# Fitting an antibody to a STAS domain-containing protein

The binder, an antibody Fv, covers a mostly helical surface of a STAS domain-containing protein, where exposed leucines and a phenylalanine lie among charged and polar side chains.

Target sequence: MTADAGLPILRLGDILISGLLSDLDDTTALRFTDELTTRISDESIRGVILDISRLEIIDSFVARVLMQLAATGRLLGARMIVAGMRPAVAITLSELGLRLTGVQTALNAEQAMELLGWRRPAEAAEEAPHAS

Starting design: VH: EVQLQESGPSLVKPSQTLSLTCSVTGDSIKKKAWSWIRKFPGNKLEYMGYISRSGATLYHPSLKSRISITRDTSKNQHYLQLSSVTTEDTATYYCANLTLSYWGEGTLVTVSA VL: DIVLTQSPATLSVTPGDSVSLSCRASQSAFVFLHWYQQKSHESPRLLIKYVALLESGIPSRFSGSGSGTDFTLSINSVETEDFGMYFCQQTQNFPRTFGGGTKLEIK

The predicted pose of the binder on its target:
Amino acid sequence: MTADAGLPILRLGDILISGLLSDLDDTTALRFTDELTTRISDESIRGVILDISRLEIIDSFVARVLMQLAATGRLLGARMIVAGMRPAVAITLSELGLRLTGVQTALNAEQAMELLGWRRPAEAAEEAPHAS
Amino acid sequence: EVQLQESGPSLVKPSQTLSLTCSVTGDSIKKKAWSWIRKFPGNKLEYMGYISRSGATLYHPSLKSRISITRDTSKNQHYLQLSSVTTEDTATYYCANLTLSYWGEGTLVTVSA
Amino acid sequence: DIVLTQSPATLSVTPGDSVSLSCRASQSAFVFLHWYQQKSHESPRLLIKYVALLESGIPSRFSGSGSGTDFTLSINSVETEDFGMYFCQQTQNFPRTFGGGTKLEIK
Repeated sequence: MTADAGLPILRLGDILISGLLSDLDDTTALRFTDELTTRISDESIRGVILDISRLEIIDSFVARVLMQLAATGRLLGARMIVAGMRPAVAITLSELGLRLTGVQTALNAEQAMELLGWRRPAEAAEEAPHAS
Repeated sequence: EVQLQESGPSLVKPSQTLSLTCSVTGDSIKKKAWSWIRKFPGNKLEYMGYISRSGATLYHPSLKSRISITRDTSKNQHYLQLSSVTTEDTATYYCANLTLSYWGEGTLVTVSA
Repeated sequence: DIVLTQSPATLSVTPGDSVSLSCRASQSAFVFLHWYQQKSHESPRLLIKYVALLESGIPSRFSGSGSGTDFTLSINSVETEDFGMYFCQQTQNFPRTFGGGTKLEIK
């Protein structure tokens, strides 16, 4: 069994983008958390996008890992945005009494990028509208 | 590679302020969060607090009234000040990054009349 | 505060022995429990993160297990370079706290 399909962590400028899958086992979630935390700590990252649009259900282990990851990223000085949270996941977090306090949410990764003010350099130079 | 070195007086009198410097080489302190930890005689470790990349601080509740962690990014240094010391503050003081994967060499500070 | 209690305080062994060091938390630390080694005249060194994830460069004879309130550091076939202090640390709650340490010494 070689399908330890780790979640890729993509870097676009000073932003990291990664996502979670529904089948994430406990060991893989912790390795992902460690890897992402290390990347934020060692690189000049101003924002992290966690795309959970493919996460259909969430258990208490993954929920606690997400909350610790968000808290750690903020301590390291990065903005943390969770993108694509499904209603069922949001309901489960509420029922567990877990809140992503201090973490921004977005409908999808594209909106999360806009919230961080990311633009392609050529587009930004030609038609630099004010990003909010 | 990142290296950390603590410096400051090794002897401080009771009621004075303990002041230590952590000098960082191989990285910019503005890019990371930094911690102070101390080790008492008898091998008890205490996490004292940190300063974030934005300059915000968080301190151990028992130290909150006496501790200050600051930084000077132009000198690539961060600092620990602990006021109103007693002999119970005698310890080896370490600076480290937030995740404690890099530690300084430590400096012994003795508080004695 | 989460209080971490390590046992035994001292463990005397012969190189080649296998040992286990205990860390117990006063309330759940979940899986946010880490292990450090400190040899004489050295700074602490991170060994294991999140109960069981070895830090880069740490020999595979070190392993960790547990969750919640009971955690174990195991050393399979102790080597002479392993003697020193071992500390657990939790990052579940603020303040972050350390255990009192276990001294591993030669018999």

All structures and binding changes here are computed predictions, with no measurement to confirm them. Binder residues carry H: (heavy chain) or L: (light chain), target residues have no prefix, and numbering is sequential along each chain. Each variant is made from and compared with the working design, the best so far.

## Variant 1

Problem: Is S to G at position H:52, with F to Y at position L:32, an upgrade?

Solution: No, a large predicted downgrade. Beforehand, H:S52 in CDR-H2 grazes L75 and L:F32 in CDR-L1 rests against Q68. The variant has no reliable modelled placement, so contacts cannot show whether the flexible glycine or the added hydroxyl is responsible.

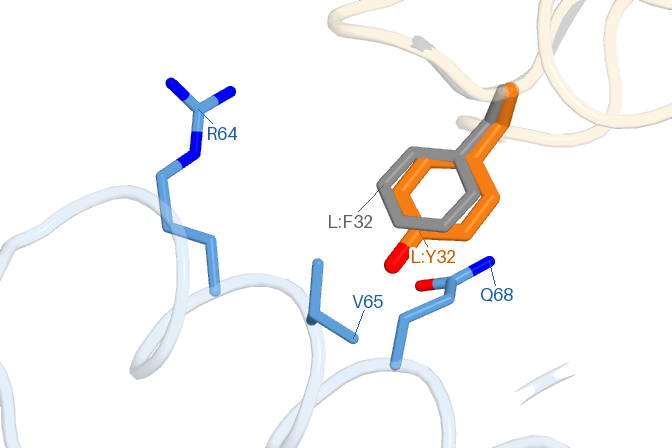
F to Y at position L:32, with the old side chain gray, the new one orange, and target residues R64, V65 and Q68 blue. In every panel, a dashed line is a polar contact in that particular model; the text goes by what most predictions agree on, which may be fewer bonds.

## Variant 2

Problem: Does K to R at position H:31, with L to V at position H:98, weaken predicted binding?

Solution: No, it strengthens predicted binding, and both substitutions are kept. In CDR-H1, H:K31 only brushes S44, whereas arginine forms a salt bridge with D42, as H:K32 loses its own. In CDR-H3, the smaller H:V98 keeps L76 but releases L75. H:R53 also gains contact with S44 and I45. Neither substitution can be credited alone.

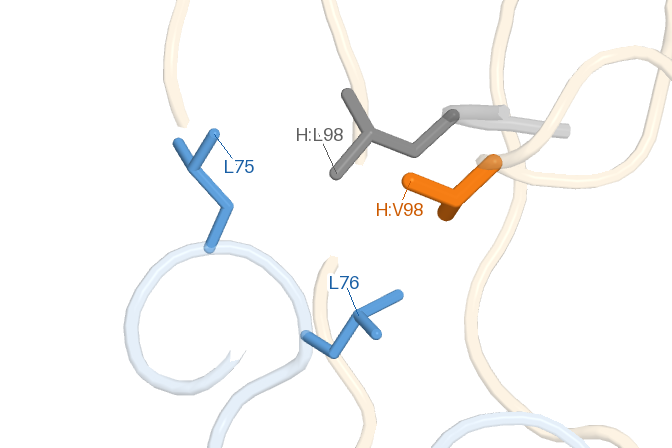
L to V at position H:98, beside target L75 and L76.

## Variant 3

Problem: Could you kindly tell me whether K to R at position L:49 improves predicted affinity?

Solution: No, predicted affinity drops sharply. The framework residue L:K49 forms a salt bridge with D34, and with arginine no convincing complex emerges. Since the charge is unchanged, the broader tip of arginine may fit poorly here.

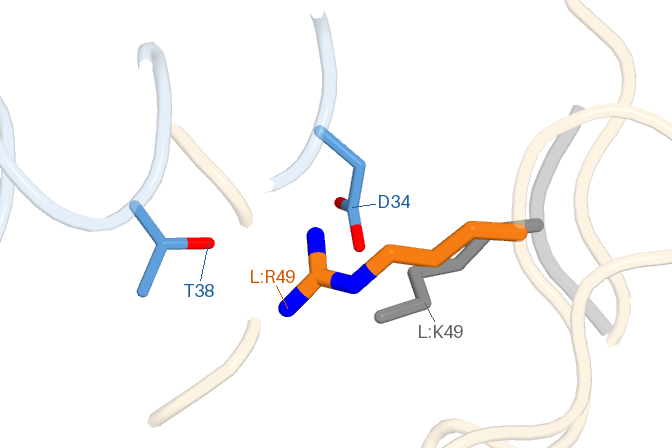
K to R at position L:49, near target D34 and T38.

## Variant 4

Problem: Is F to D at position L:30 an upgrade?

Solution: No, a steep computed downgrade. L:F30 in CDR-L1 lies against F61, R64 and V65, and with aspartate the binder's placement becomes uncertain. Despite the nearby R64, a small acid probably cannot replace a ring on this largely hydrophobic patch.

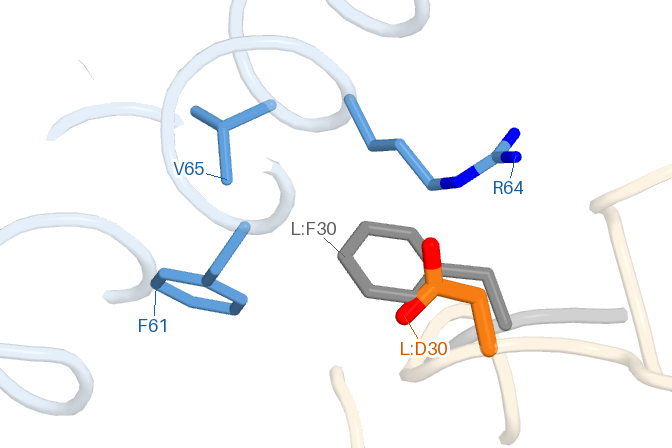
F to D at position L:30, facing target F61, R64 and V65.

## Variant 5

Problem: Does K to S at position H:32, with K to F at position L:49, weaken predicted binding?

Solution: Yes, it is predicted to do so severely, leaving no trustworthy bound structure. H:K32 only skims S44 in the working design, while L:K49 pairs with D34. Removing that salt bridge is the likelier cause, though the substitutions are not separated.

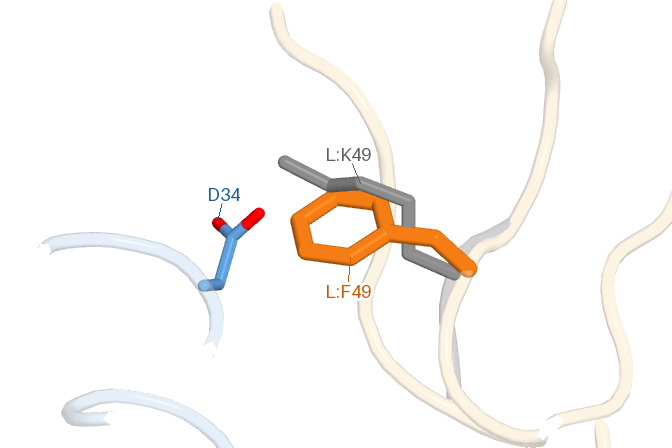
K to F at position L:49, overlaid on the earlier design's pose beside target D34.

## Variant 6

Problem: I'd be obliged to know whether R to D at position H:53, with L to P at position L:53, improves predicted affinity.

Solution: No, predicted affinity plunges, and the binder cannot be placed reliably. H:R53 in CDR-H2 hydrogen-bonds to the backbone of I40, I45 and L76, while L:L53 in CDR-L2 contacts L30 and R31. Aspartate cannot donate those bonds and proline may distort its loop, so either could be responsible.

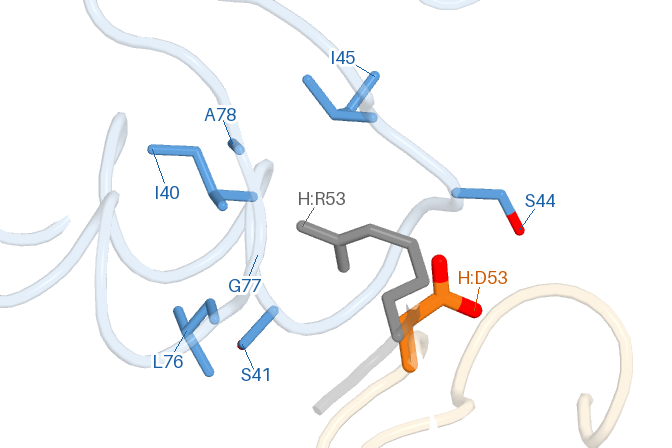
R to D at position H:53, among target I40, S44, I45 and L76.

## Variant 7

Problem: Is R to H at position H:53 an upgrade?

Solution: Yes, a predicted upgrade, and it joins the working design. Histidine keeps the hydrogen bonds to the I40 and L76 backbone and loses the one to I45. It stays against S44 and trades packing with I40 and I45 for S41 and G77. A compact donor seems to suit this site, with no need for a full positive charge.

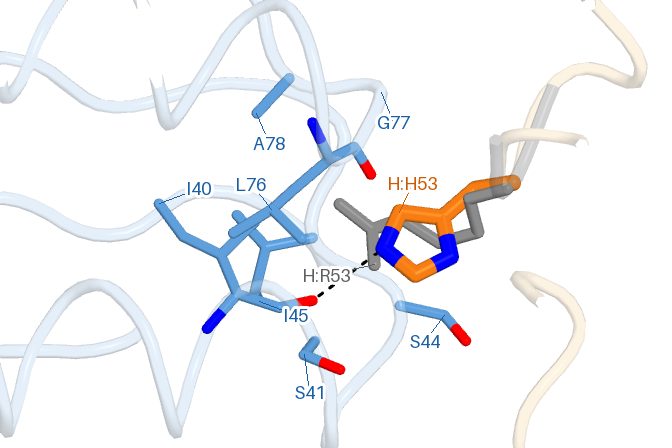
R to H at position H:53, among target I40, S41, S44, L76 and G77.

## Variant 8

Problem: Does F to K at position L:32, with Y to R at position L:50, weaken predicted binding?

Solution: Yes, modelled binding is far weaker, with no dependable pose. The original rings cover Q68 (L:F32) and L30, T33 and D34 (L:Y50, in CDR-L2). Flexible positive side chains probably sacrifice that packing and crowd charge near L:K49.

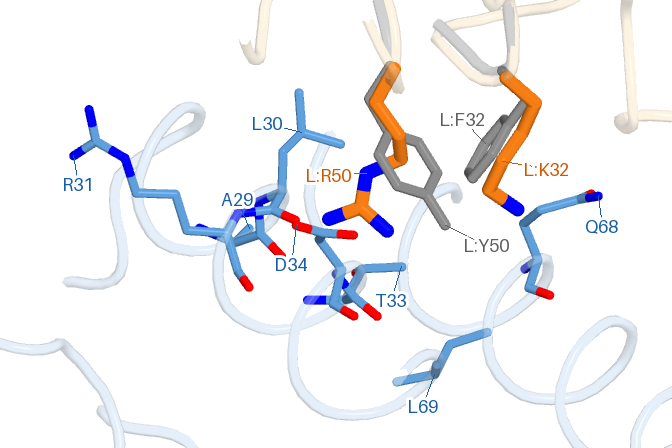
F to K at position L:32 and Y to R at position L:50, overlaid on the earlier design's pose near target L30, T33, D34 and Q68.

## Variant 9

Problem: Would you please say whether V to F at position H:98, with R to A at position L:96, improves predicted affinity?

Solution: Yes, predicted affinity improves, and both are carried forward. H:F98 keeps L76 and also reaches S41. Position L:96 in CDR-L3 makes no lasting target contact before or after. Meanwhile H:R31 exchanges its D42 salt bridge for packing and a backbone hydrogen bond with S44, nearing the like-charged R11. The ring may fill space better, but removing L:R96 could also help.

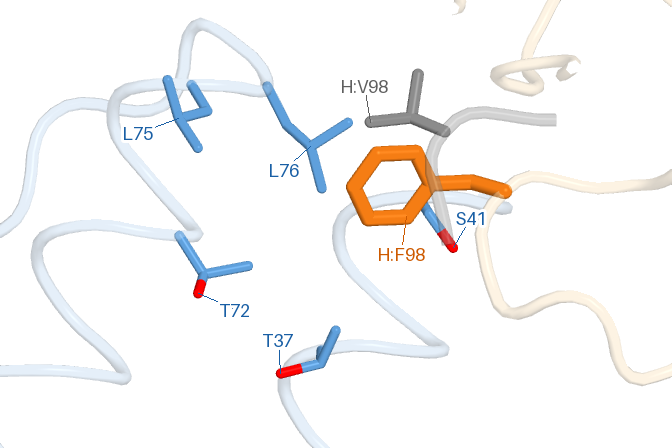
V to F at position H:98, near target T37, S41, T72, L75 and L76.

## Variant 10

Problem: Is R to H at position H:31, with Y to I at position L:50, an upgrade?

Solution: No, more of a predicted sidegrade, so neither is kept. Histidine avoids the like charge near R11 and adds hydrogen bonds with E43 and S44. Isoleucine covers L30, T33 and D34 as tyrosine does. Elsewhere, H:Y50 gains L76 and L:F32 gains T33, but L:V31 loses F61. These shifts may cancel.

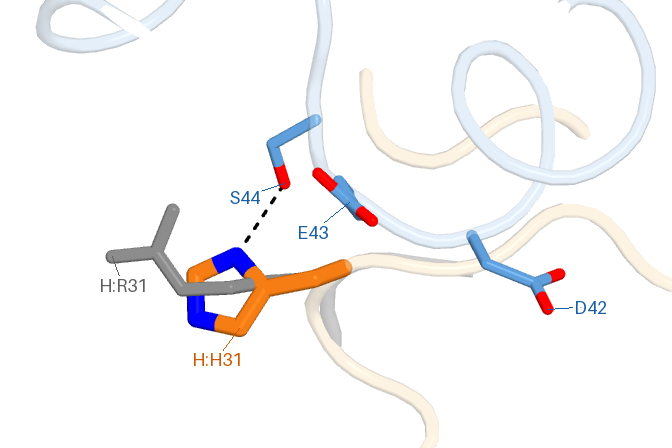
R to H at position H:31, beside target D42, E43 and S44.

## Variant 11

Problem: Does S to N at position H:52 weaken predicted binding?

Solution: No, predicted binding looks unaffected, and serine stays. Serine brushes L76, while asparagine touches L75, L76 and G77 just as lightly. Such glancing contact apparently contributes little.

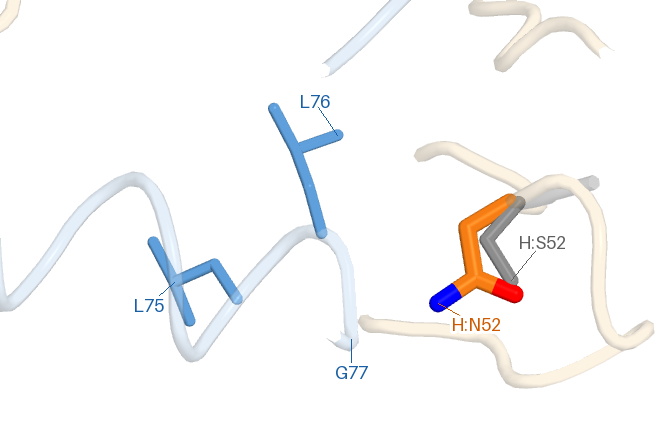
S to N at position H:52, near target L75, L76 and G77.

## Variant 12

Problem: May I ask whether K to S at position H:32, with F to N at position L:30, improves predicted affinity?

Solution: No, predicted affinity drops. H:S32 replaces packing against D42 with hydrogen bonds to D42 and the S41 backbone. L:N30 keeps R64 but loses F61 and V65. Backbone hydrogen bonds from H:R31 to S44 and L:Q92 to Q68 also disappear. As in variant 4, uncovering the hydrophobic patch is a plausible cause.

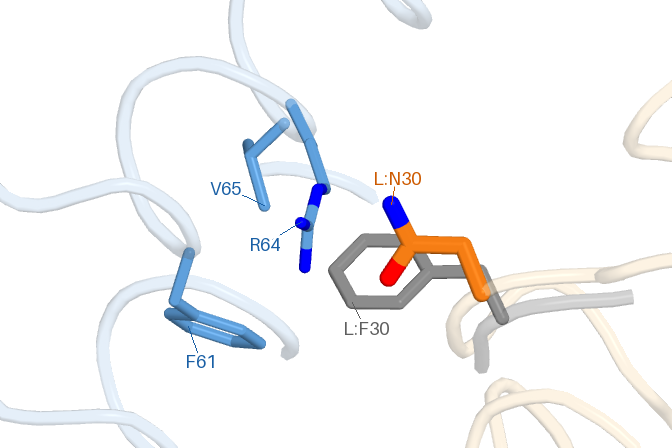
F to N at position L:30, facing target F61, R64 and V65.

## Variant 13

Problem: Is Y to G at position L:50, with L to I at position L:53, an upgrade?

Solution: No, a predicted downgrade. L:Y50 spans L30, T33 and D34, whereas glycine scarcely reaches L30. L:I53 preserves the contacts with L30 and R31. The missing side chain at L:50 is therefore the likelier cost, even though L:F32 picks up L30.

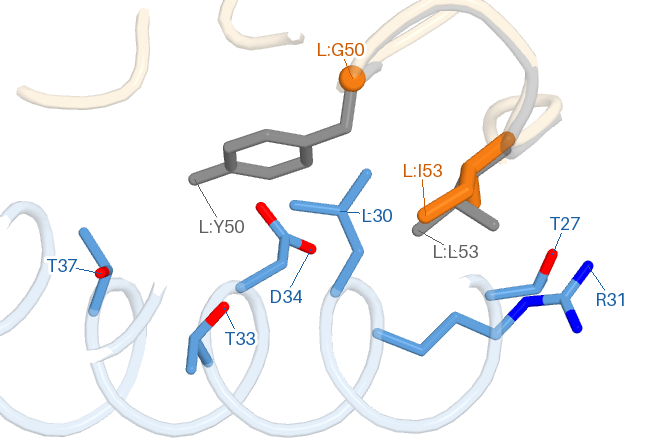
Y to G at position L:50 and L to I at position L:53, along target L30, R31, T33 and D34.

## Variant 14

Problem: Does F to W at position L:32, with Q to W at position L:92, weaken predicted binding?

Solution: No, computed binding looks unaffected, and the working design stands. L:W32 holds Q68 and adds T33 and V65. In CDR-L3, L:W92 leans on R64 and Q68, keeping its backbone hydrogen bond to Q68 but losing the side-chain one. L:F30 loses V65, while the heavy chain gains contacts with E43 and L76. The extra bulk seems tolerated without net benefit.

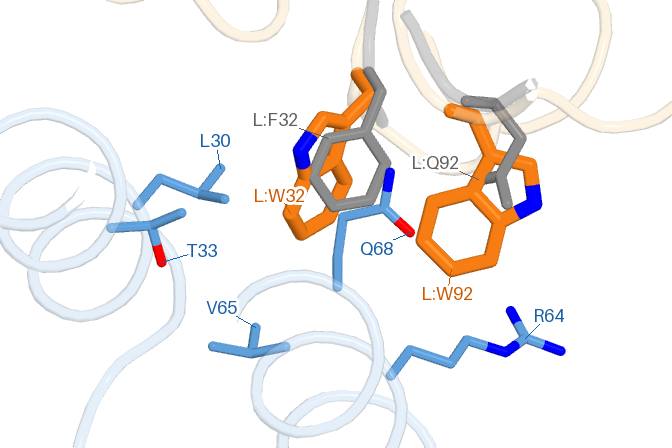
F to W at position L:32 and Q to W at position L:92, near target T33, R64, V65 and Q68.

## Variant 15

Problem: I'd be grateful to know whether K to T at position H:30 improves predicted affinity.

Solution: No, predicted affinity is steady, and lysine stays. Neither residue at this CDR-H1 position touches the target consistently, which probably explains the result.

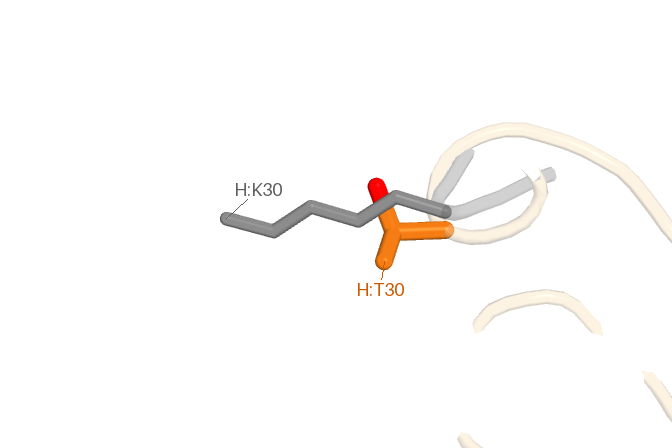
K to T at position H:30, with no target residue close enough to draw.

## Variant 16

Problem: Is Y to D at position H:50, with F to W at position L:30, an upgrade?

Solution: No, a modelled downgrade. H:Y50 in CDR-H2 rests on L75 and hydrogen-bonds to its backbone. Aspartate does neither, although H:L58 now meets L75. Since L:W30 still covers F61, R64 and V65, the lost tyrosine is the stronger suspect.

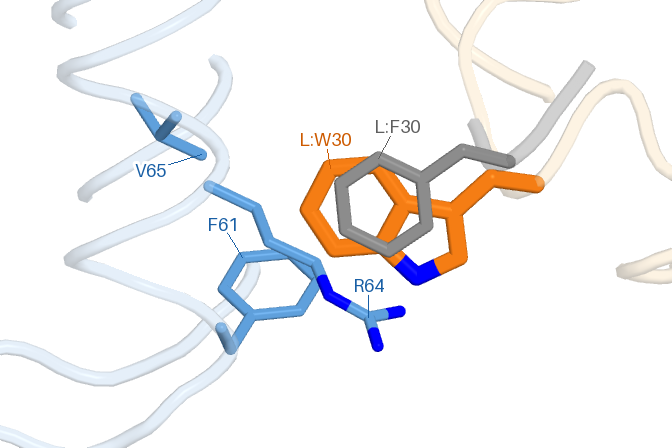
F to W at position L:30, facing target F61, R64 and V65.

## Variant 17

Problem: Does A to I at position L:52, with A to F at position L:96, weaken predicted binding?

Solution: No, it strengthens predicted binding, and both are kept. Neither alanine makes stable target contact. L:I52 in CDR-L2 now reaches T27 and L30, and L:F96 reaches L75. Each plausibly buries more hydrophobic surface, though their shares are unknown.

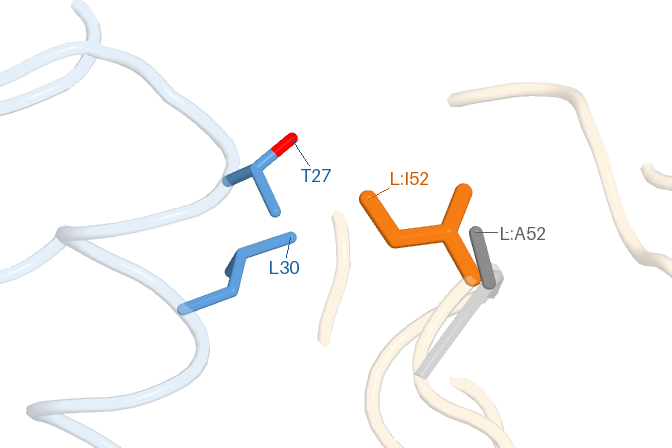
A to I at position L:52, beside target T27 and L30.

## The resulting design

Variant 17 is the overall best, with far better predicted binding than the start. Its new residues are H:R31, H:H53, H:F98, L:I52 and L:F96.

Final sequence: VH: EVQLQESGPSLVKPSQTLSLTCSVTGDSIKRKAWSWIRKFPGNKLEYMGYISHSGATLYHPSLKSRISITRDTSKNQHYLQLSSVTTEDTATYYCANFTLSYWGEGTLVTVSA VL: DIVLTQSPATLSVTPGDSVSLSCRASQSAFVFLHWYQQKSHESPRLLIKYVILLESGIPSRFSGSGSGTDFTLSINSVETEDFGMYFCQQTQNFPFTFGGGTKLEIK

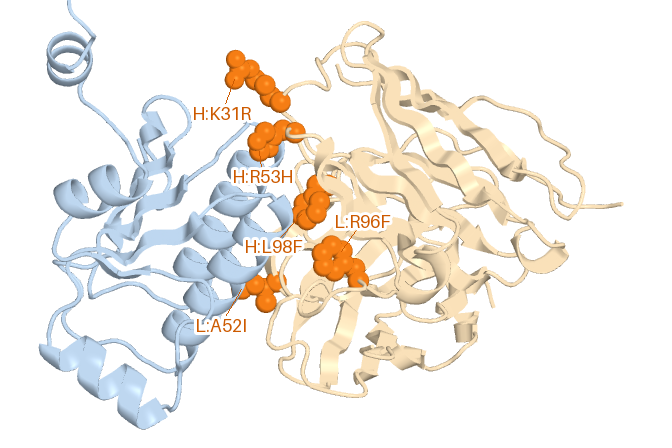
The whole final complex, with the target pale blue, the binder pale orange, and side chains that differ from the start as orange spheres.

## What this target wants

The predictions favor hydrophobic cover on three patches. Target L75 and L76 take aromatic rings at H:50, H:98 and L:96. The patch around F61 and V65 takes a ring at L:30, with L:F32 against nearby Q68. The helix around target L30 takes sizeable uncharged side chains at L:50, L:52 and L:53. Many of these preferences are inferred from paired substitutions.

Among polar contacts, the predictions favor lysine at L:49 opposite D34, where even arginine fares badly, and a compact hydrogen-bond donor, histidine, at H:53.

They argue against small polar or charged residues in place of the interface rings, against stripping the side chain from L:50, and against disturbing the D34 salt bridge. Extra contacts alone do not ensure better predicted binding, and added bulk looks most useful where a small side chain leaves a target leucine within reach.